Q: The target is bacterial calpastatin, with this sequence: MKDAYNLQRFVDAQQPLFQQVLTELEAGQKRSHWMWFVFPQIQGLGRSDTARHYAITDLDEARAYLQHPVLGPRLEQCAAIIAPQVERSARQIFSSPDDMKLHSSMTLFSIAAPERPVFQKVLDTFFGGERDAMTVNLLSR

The starting minibinder is: DDREAEERFRELMRAYREIIDDLEDGKASAEAIEALRKEMKEFFEELRERLKEFPNPYLREMYAQLEDRIDYLELMLAKRRQQ

Structure prediction before any mutation:
Amino acid sequence: MKDAYNLQRFVDAQQPLFQQVLTELEAGQKRSHWMWFVFPQIQGLGRSDTARHYAITDLDEARAYLQHPVLGPRLEQCAAIIAPQVERSARQIFSSPDDMKLHSSMTLFSIAAPERPVFQKVLDTFFGGERDAMTVNLLSR
Amino acid sequence: DDREAEERFRELMRAYREIIDDLEDGKASAEAIEALRKEMKEFFEELRERLKEFPNPYLREMYAQLEDRIDYLELMLAKRRQQ
């Protein structure tokens, strides 16, 4: 099947370190650099080459990401690990500015797949159930 | 010199933490955010040039952290322009 969005870029980036991602999330403390390609954001939030490279262009790409046999399950797994961590803030787990990347990413995927409740659960735990307004605005363009 | 770069980095990270605290308190001015963004961007570009000449894990770590924080400050400035 053709990869119209080049989702392979995420698979390649995650391949050497995904077990480390899980370990850090389970411990409740992110310690290494993987946020852009593990919790992807809508296009328009960052201007760096790295931010643009891993940006999700629209809801169709976000849905394709979730339907991907590797990436979809990985994102749900990551969200499921942190959603119950109610005794820590997103700032405590991810630091600034990665806490805001989590907010943007979970907003994007909660809109892309409202039938998958785990993304909204992360928003409930860490963000008072509120969507990231900038992500919502960028999706309406 | 790595020592000079580390001291500059620590100074900028301290300033960043202060800006984040001010943002949470509603006290951050656009002028202060822009000033820090410019200083961080200057150092970021300097590190990029040094990494081309002498790859160095300390400089790579500083580079990655600056990239993240510059992106965030630019986002905060963009939000203010839309108000």

A: Every structure and every change in binding here comes from prediction, not measurement.

Q: What do the binder substitutions I20W and D68E do?

A: They make binding far less likely, by the model. I20, in helix 1, only grazes target R91 and S96. D68, in helix 3, rests against target W36 and P97 and forms a salt bridge with K101, near the like-charged D98. The variant has no reliable placement. Both side chains grow, so crowding is possible, but neither can be singled out.

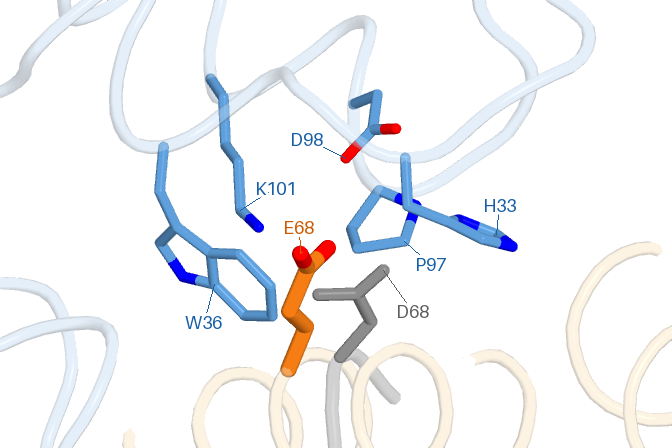
D68E by target H33, W36, P97, D98 and K101, with the old side chain gray, the new one orange and the target's residues blue. Only one of the repeated predictions is pictured each time, with dashes for its possible hydrogen bonds; some don't hold up in repeat predictions, and the text doesn't count them.

Q: What about R48K and A64L?

A: The model rates this variant far more likely to bind, and it becomes the running best. Binder position 48, in helix 2, makes no lasting target contact either way. Position 64, in helix 3, lies against target H33 before and after. Leucine may cover that ring better, though its effect is not isolated.

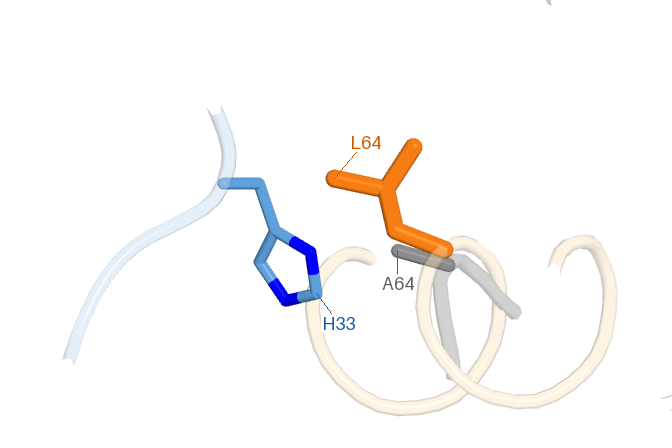
A64L beside target H33.

Q: And adding I20V and A78Y?

A: Predicted binding becomes more likely, so both join the running best. The smaller valine keeps isoleucine's contact with target S96. In helix 3, A78 brushes target R47, while tyrosine brushes R141 instead. These light contacts do not explain the gain.

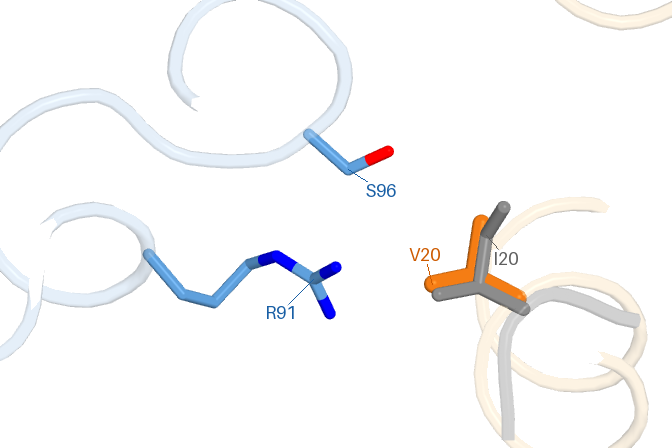
I20V near target R91 and S96.

Q: How do P55V and Y72Q fare?

A: The design is much less likely to bind, by the model. Binder P55 sits in a loop without steady target contact, whereas Y72, in helix 3, lies against target P97 and M100. No dependable pose emerges. Glutamine probably suits that nonpolar patch poorly, though losing proline could also alter the loop.

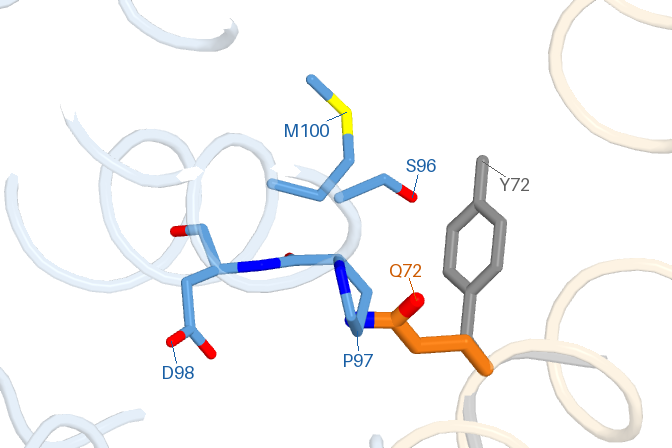
Y72Q laid onto the earlier design's pose, with target S96, P97, D98 and M100.

Q: Suppose Y72Q comes with R10K?

A: The modelled chance of binding drops sharply, and the pose is again uncertain. R10K is a conservative change in helix 1, at a position with no regular target contact. That points to the loss of the aromatic ring against target P97 and M100.

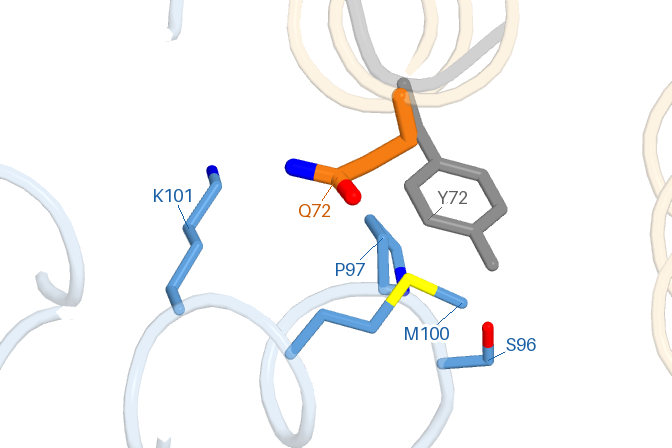
Y72Q with target S96, P97, M100 and K101.

Q: What happens with D68Q and D71A?

A: Binding is predicted to be far less likely. Binder D71, in helix 3, nestles against target G46 and S48, hydrogen bonding to the backbone of R47 and S48 and to the S48 side chain. Alanine cannot make those bonds, and glutamine at 68 cannot form a salt bridge with target K101. Either loss may explain why the model cannot place the binder.

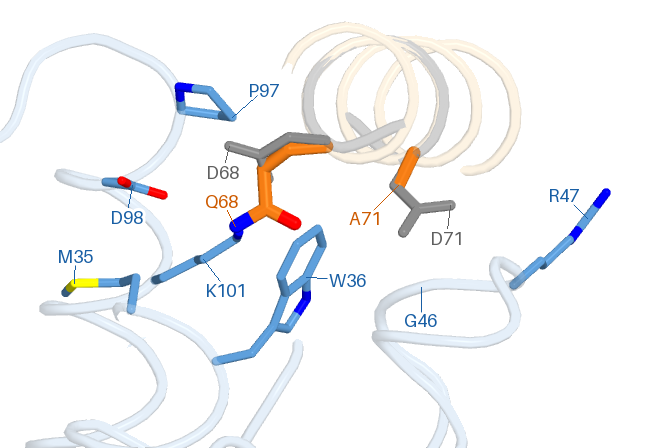
D68Q and D71A laid onto the earlier design's pose, with target W36, G46, R47, P97, D98 and K101.

Q: Where do E67T and K79Y lead?

A: To a design less likely to bind, by the model. Both sit in helix 3. E67 touches target S48 and hydrogen bonds to T50's side chain and backbone; threonine, probably too short, only skims S48. Position 79 keeps its contact with target M134, which binder M76 now also meets. Meanwhile binder D68 loses target W36, and D71 loses G46 and its bond to R47, suggesting a wider loosening.

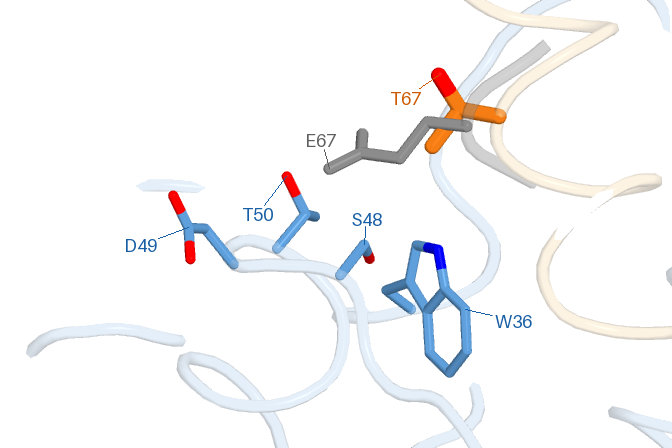
E67T near target W36, S48, D49 and T50.

Q: What comes of D71N and L75V?

A: The predicted likelihood of binding falls steeply, with no trustworthy pose. Asparagine lacks the charge that may help D71 hold the target's G46 to S48 loop. One helical turn along, L75 meets target L45 and M134, which the shorter valine may not reach. The two effects cannot be separated.

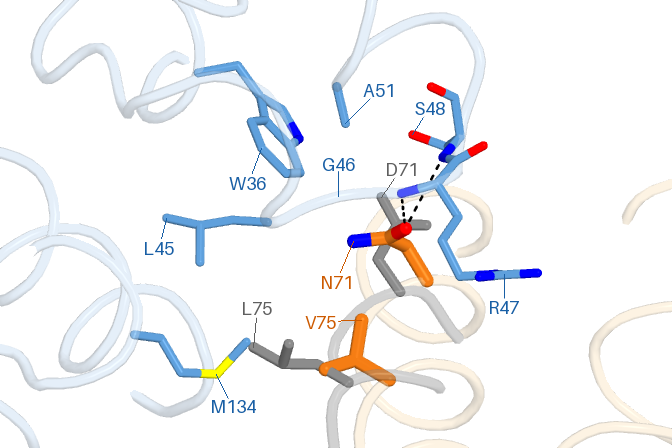
D71N and L75V with target L45, G46, R47, S48 and M134.

Q: And E67Q with Y72Q?

A: By the model, the pair is far less likely to bind, and its placement is unclear. Glutamine at 67 could still hydrogen bond to target T50, though without a charge. Y72Q has already accompanied large drops, so this says little about E67Q itself.

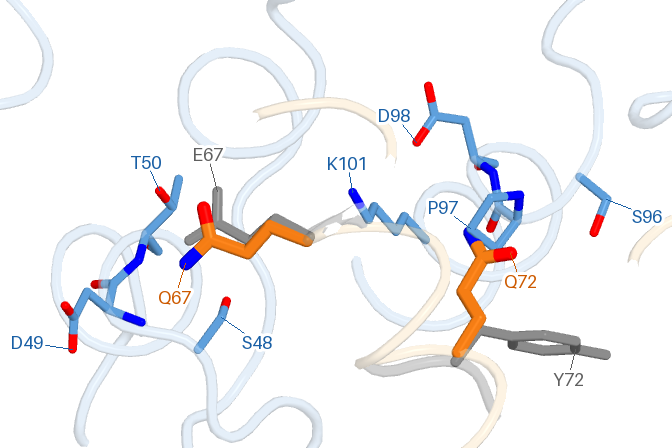
E67Q and Y72Q laid onto the earlier design's pose, with target S48, T50, S96 and P97.

Q: What do E24P and K79R do?

A: They leave the design much less likely to bind, by the model. Proline removes the salt bridge from binder E24 to target R91 and may distort helix 1. Arginine at 79 only grazes target M134, where lysine lay against it. Binder V20 also loses target S96, and L75 loses M134.

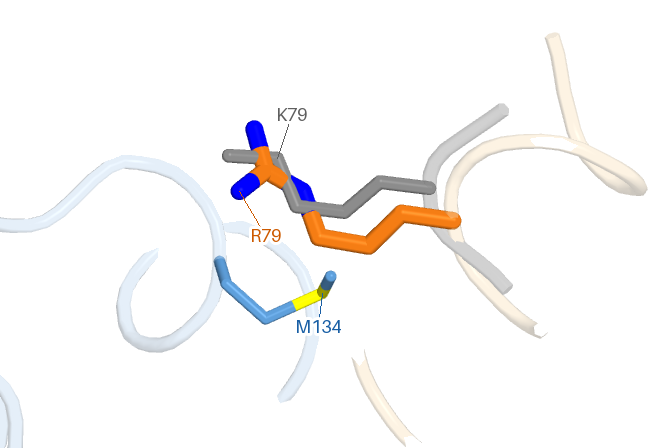
K79R beside target M134.

Q: How about D68G and Y72Q?

A: Modelled binding is far less likely, and no clear pose forms. Glycine has no side chain to offer target W36, P97 or K101, and it tends to destabilize helices. With the Y72 ring gone too, glycine's share is unknown.

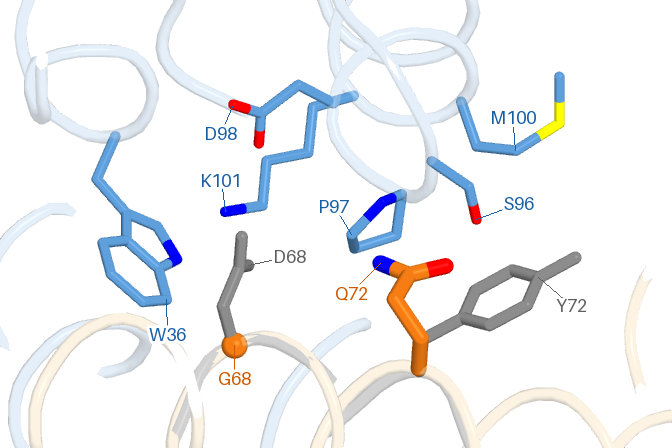
D68G and Y72Q laid onto the earlier design's pose, with target W36, P97, M100 and K101.

Q: What follows from D71K and E74K?

A: A large fall in the predicted chance of binding. Binder E74, in helix 3, only brushes target R47, but the pair puts positive charges near that arginine. Lysine also cannot accept D71's hydrogen bonds. Both changes could contribute to the unresolved pose.

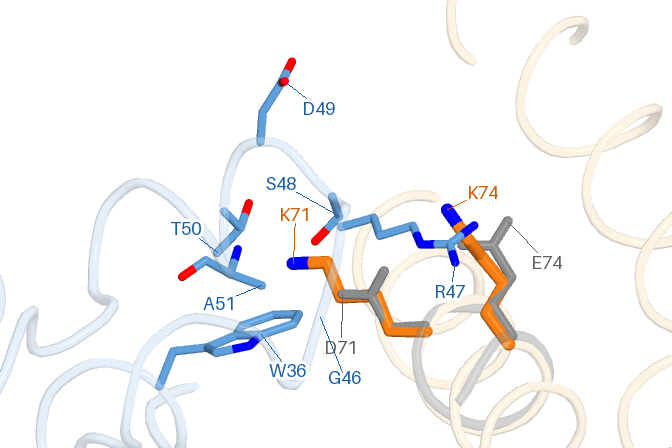
D71K and E74K laid onto the earlier design's pose, with target G46, R47, S48 and D49.

Q: And Y16Q with E67Q?

A: The model finds this variant far less likely to bind and cannot settle its position. Y16, in helix 1, leans on target S96 and hydrogen bonds to it. Glutamine may lack the reach and flat surface for that, though neutralizing E67 beside target T50 could matter too.

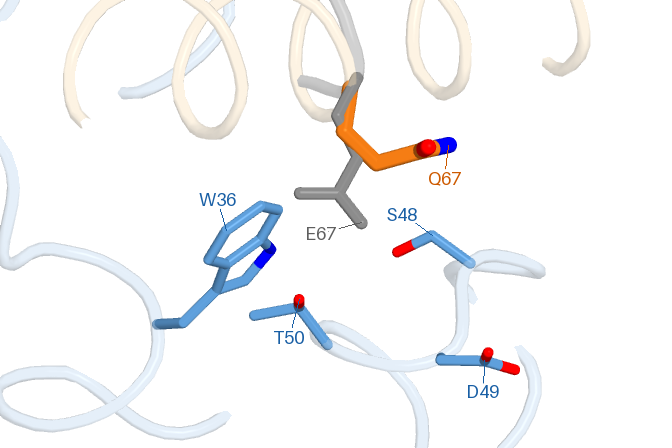
E67Q near target W36, S48, D49 and T50.

Q: What is the result of D68W and R69M?

A: Binding becomes much less likely, by the model, with no convincing pose. Binder R69, in helix 3, touches target P97 and hydrogen bonds to the S96 backbone, a bond methionine cannot donate. Tryptophan at 68 may also be too bulky between target W36 and P97.

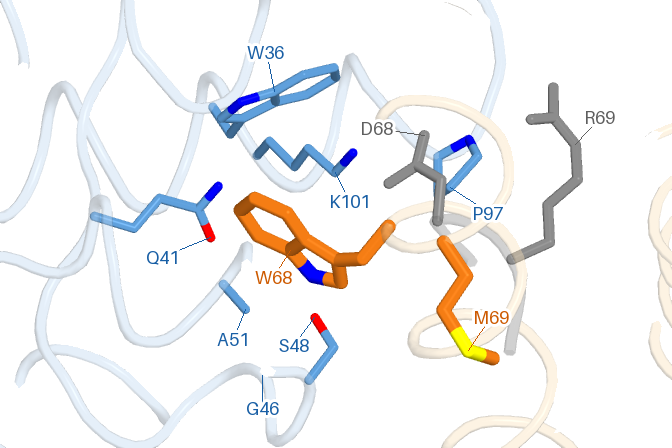
D68W and R69M with target W36, P97 and K101.

Q: How do E24M and D68Q turn out?

A: They are predicted to make binding far less likely. Methionine merely brushes target R91, and glutamine still lies against target W36 and P97 but loses K101. Both salt bridges vanish, which apparently outweighs any relief from repulsion by target D98.

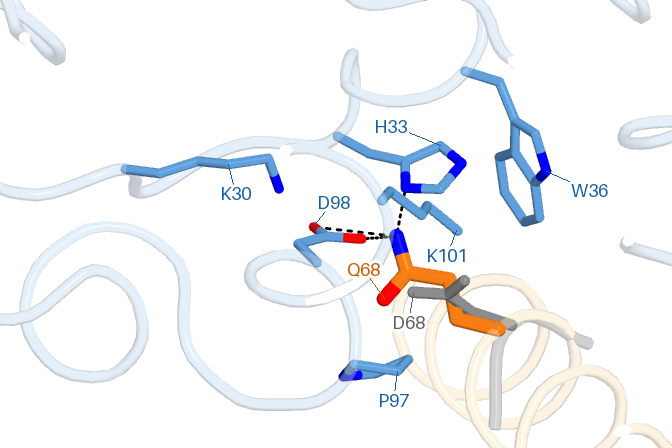
D68Q with target H33, W36, P97, D98 and K101.

Q: What about Y16M and E74L?

A: The computed likelihood of binding drops a long way, and the placement is unreliable. Methionine lacks the hydroxyl that Y16 offers target S96, while leucine removes a negative charge near target R47. Since E74's contact is faint and Y16Q also accompanied a large drop, the tyrosine is the likelier loss.

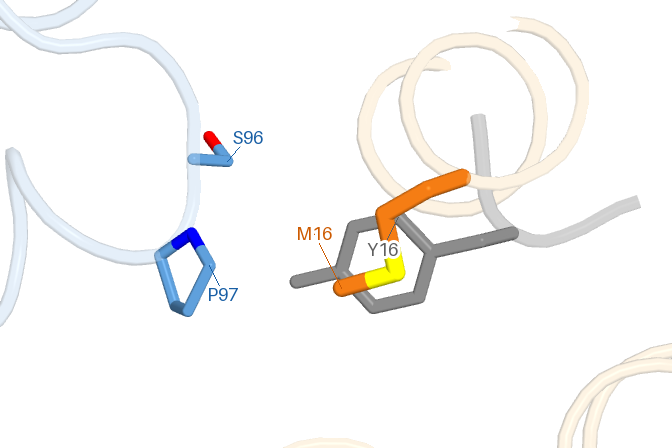
Y16M beside target S96 and P97.

Q: And Q65D with D68S?

A: This design is more likely to bind, by the model, and becomes the running best. Binder Q65, in helix 3, has no steady contact by now, whereas aspartate touches and hydrogen bonds to target H33. Serine at 68 gives up target P97 but keeps W36, replaces the K101 salt bridge with a hydrogen bond, and removes the like charge near D98. A small polar residue seems to fit there, though either substitution could supply the gain.

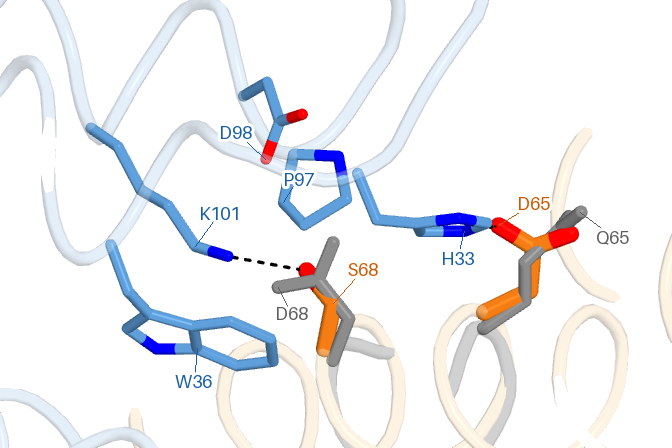
D68S and Q65D with target H33, W36, P97, D98 and K101.

Q: What do E61S and L75I do?

A: They make binding far less likely, by the model, and leave the pose in doubt. Binder E61, in helix 3, touches and hydrogen bonds to target H33, which serine may be too short to reach. L75 now only skims target L45 and M134, but isoleucine's branching could suit the helix less well.

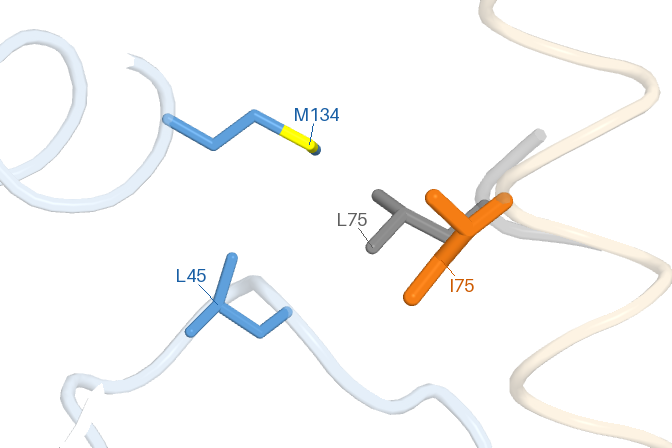
L75I near target L45 and M134.

Q: Which design is best overall?

A: The one carrying I20V, R48K, A64L, Q65D, D68S and A78Y. It has a confidently predicted interface and is far more likely to bind than the start, by the model: DDREAEERFRELMRAYREIVDDLEDGKASAEAIEALRKEMKEFFEELKERLKEFPNPYLREMYLDLESRIDYLELMLYKRRQQ

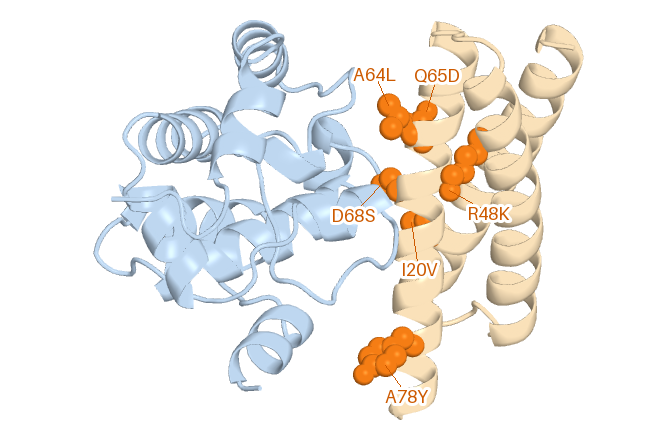
The final complex, with the target pale blue, the binder pale orange and side chains that differ from the start as orange spheres.

Q: What does this target want from a binder?

A: The predictions favor an interface carried mainly by helix 3. Acidic binder residues at 61 and 65 hydrogen bond to target H33, with leucine at 64 alongside. Glutamate at 67 meets target T50, and aspartate at 71 holds the G46 to S48 loop. Position 68 suits a small polar side chain that engages target K101. Binder R69 bonds to the target's S96 backbone, aromatic Y72 covers P97 and M100, and Y78 and K79 lie against M134. From helix 1, Y16 and V20 meet target S96, while D21 and E24 form salt bridges with R91.

The predictions disfavor variants that lose the tyrosine at 16 or 72, replace the acids at 24, 61, 67 or 71, put glycine or a larger side chain at 68, or swap L75 for valine or isoleucine. Because substitutions come in pairs, these preferences are inferences, best supported for Y72.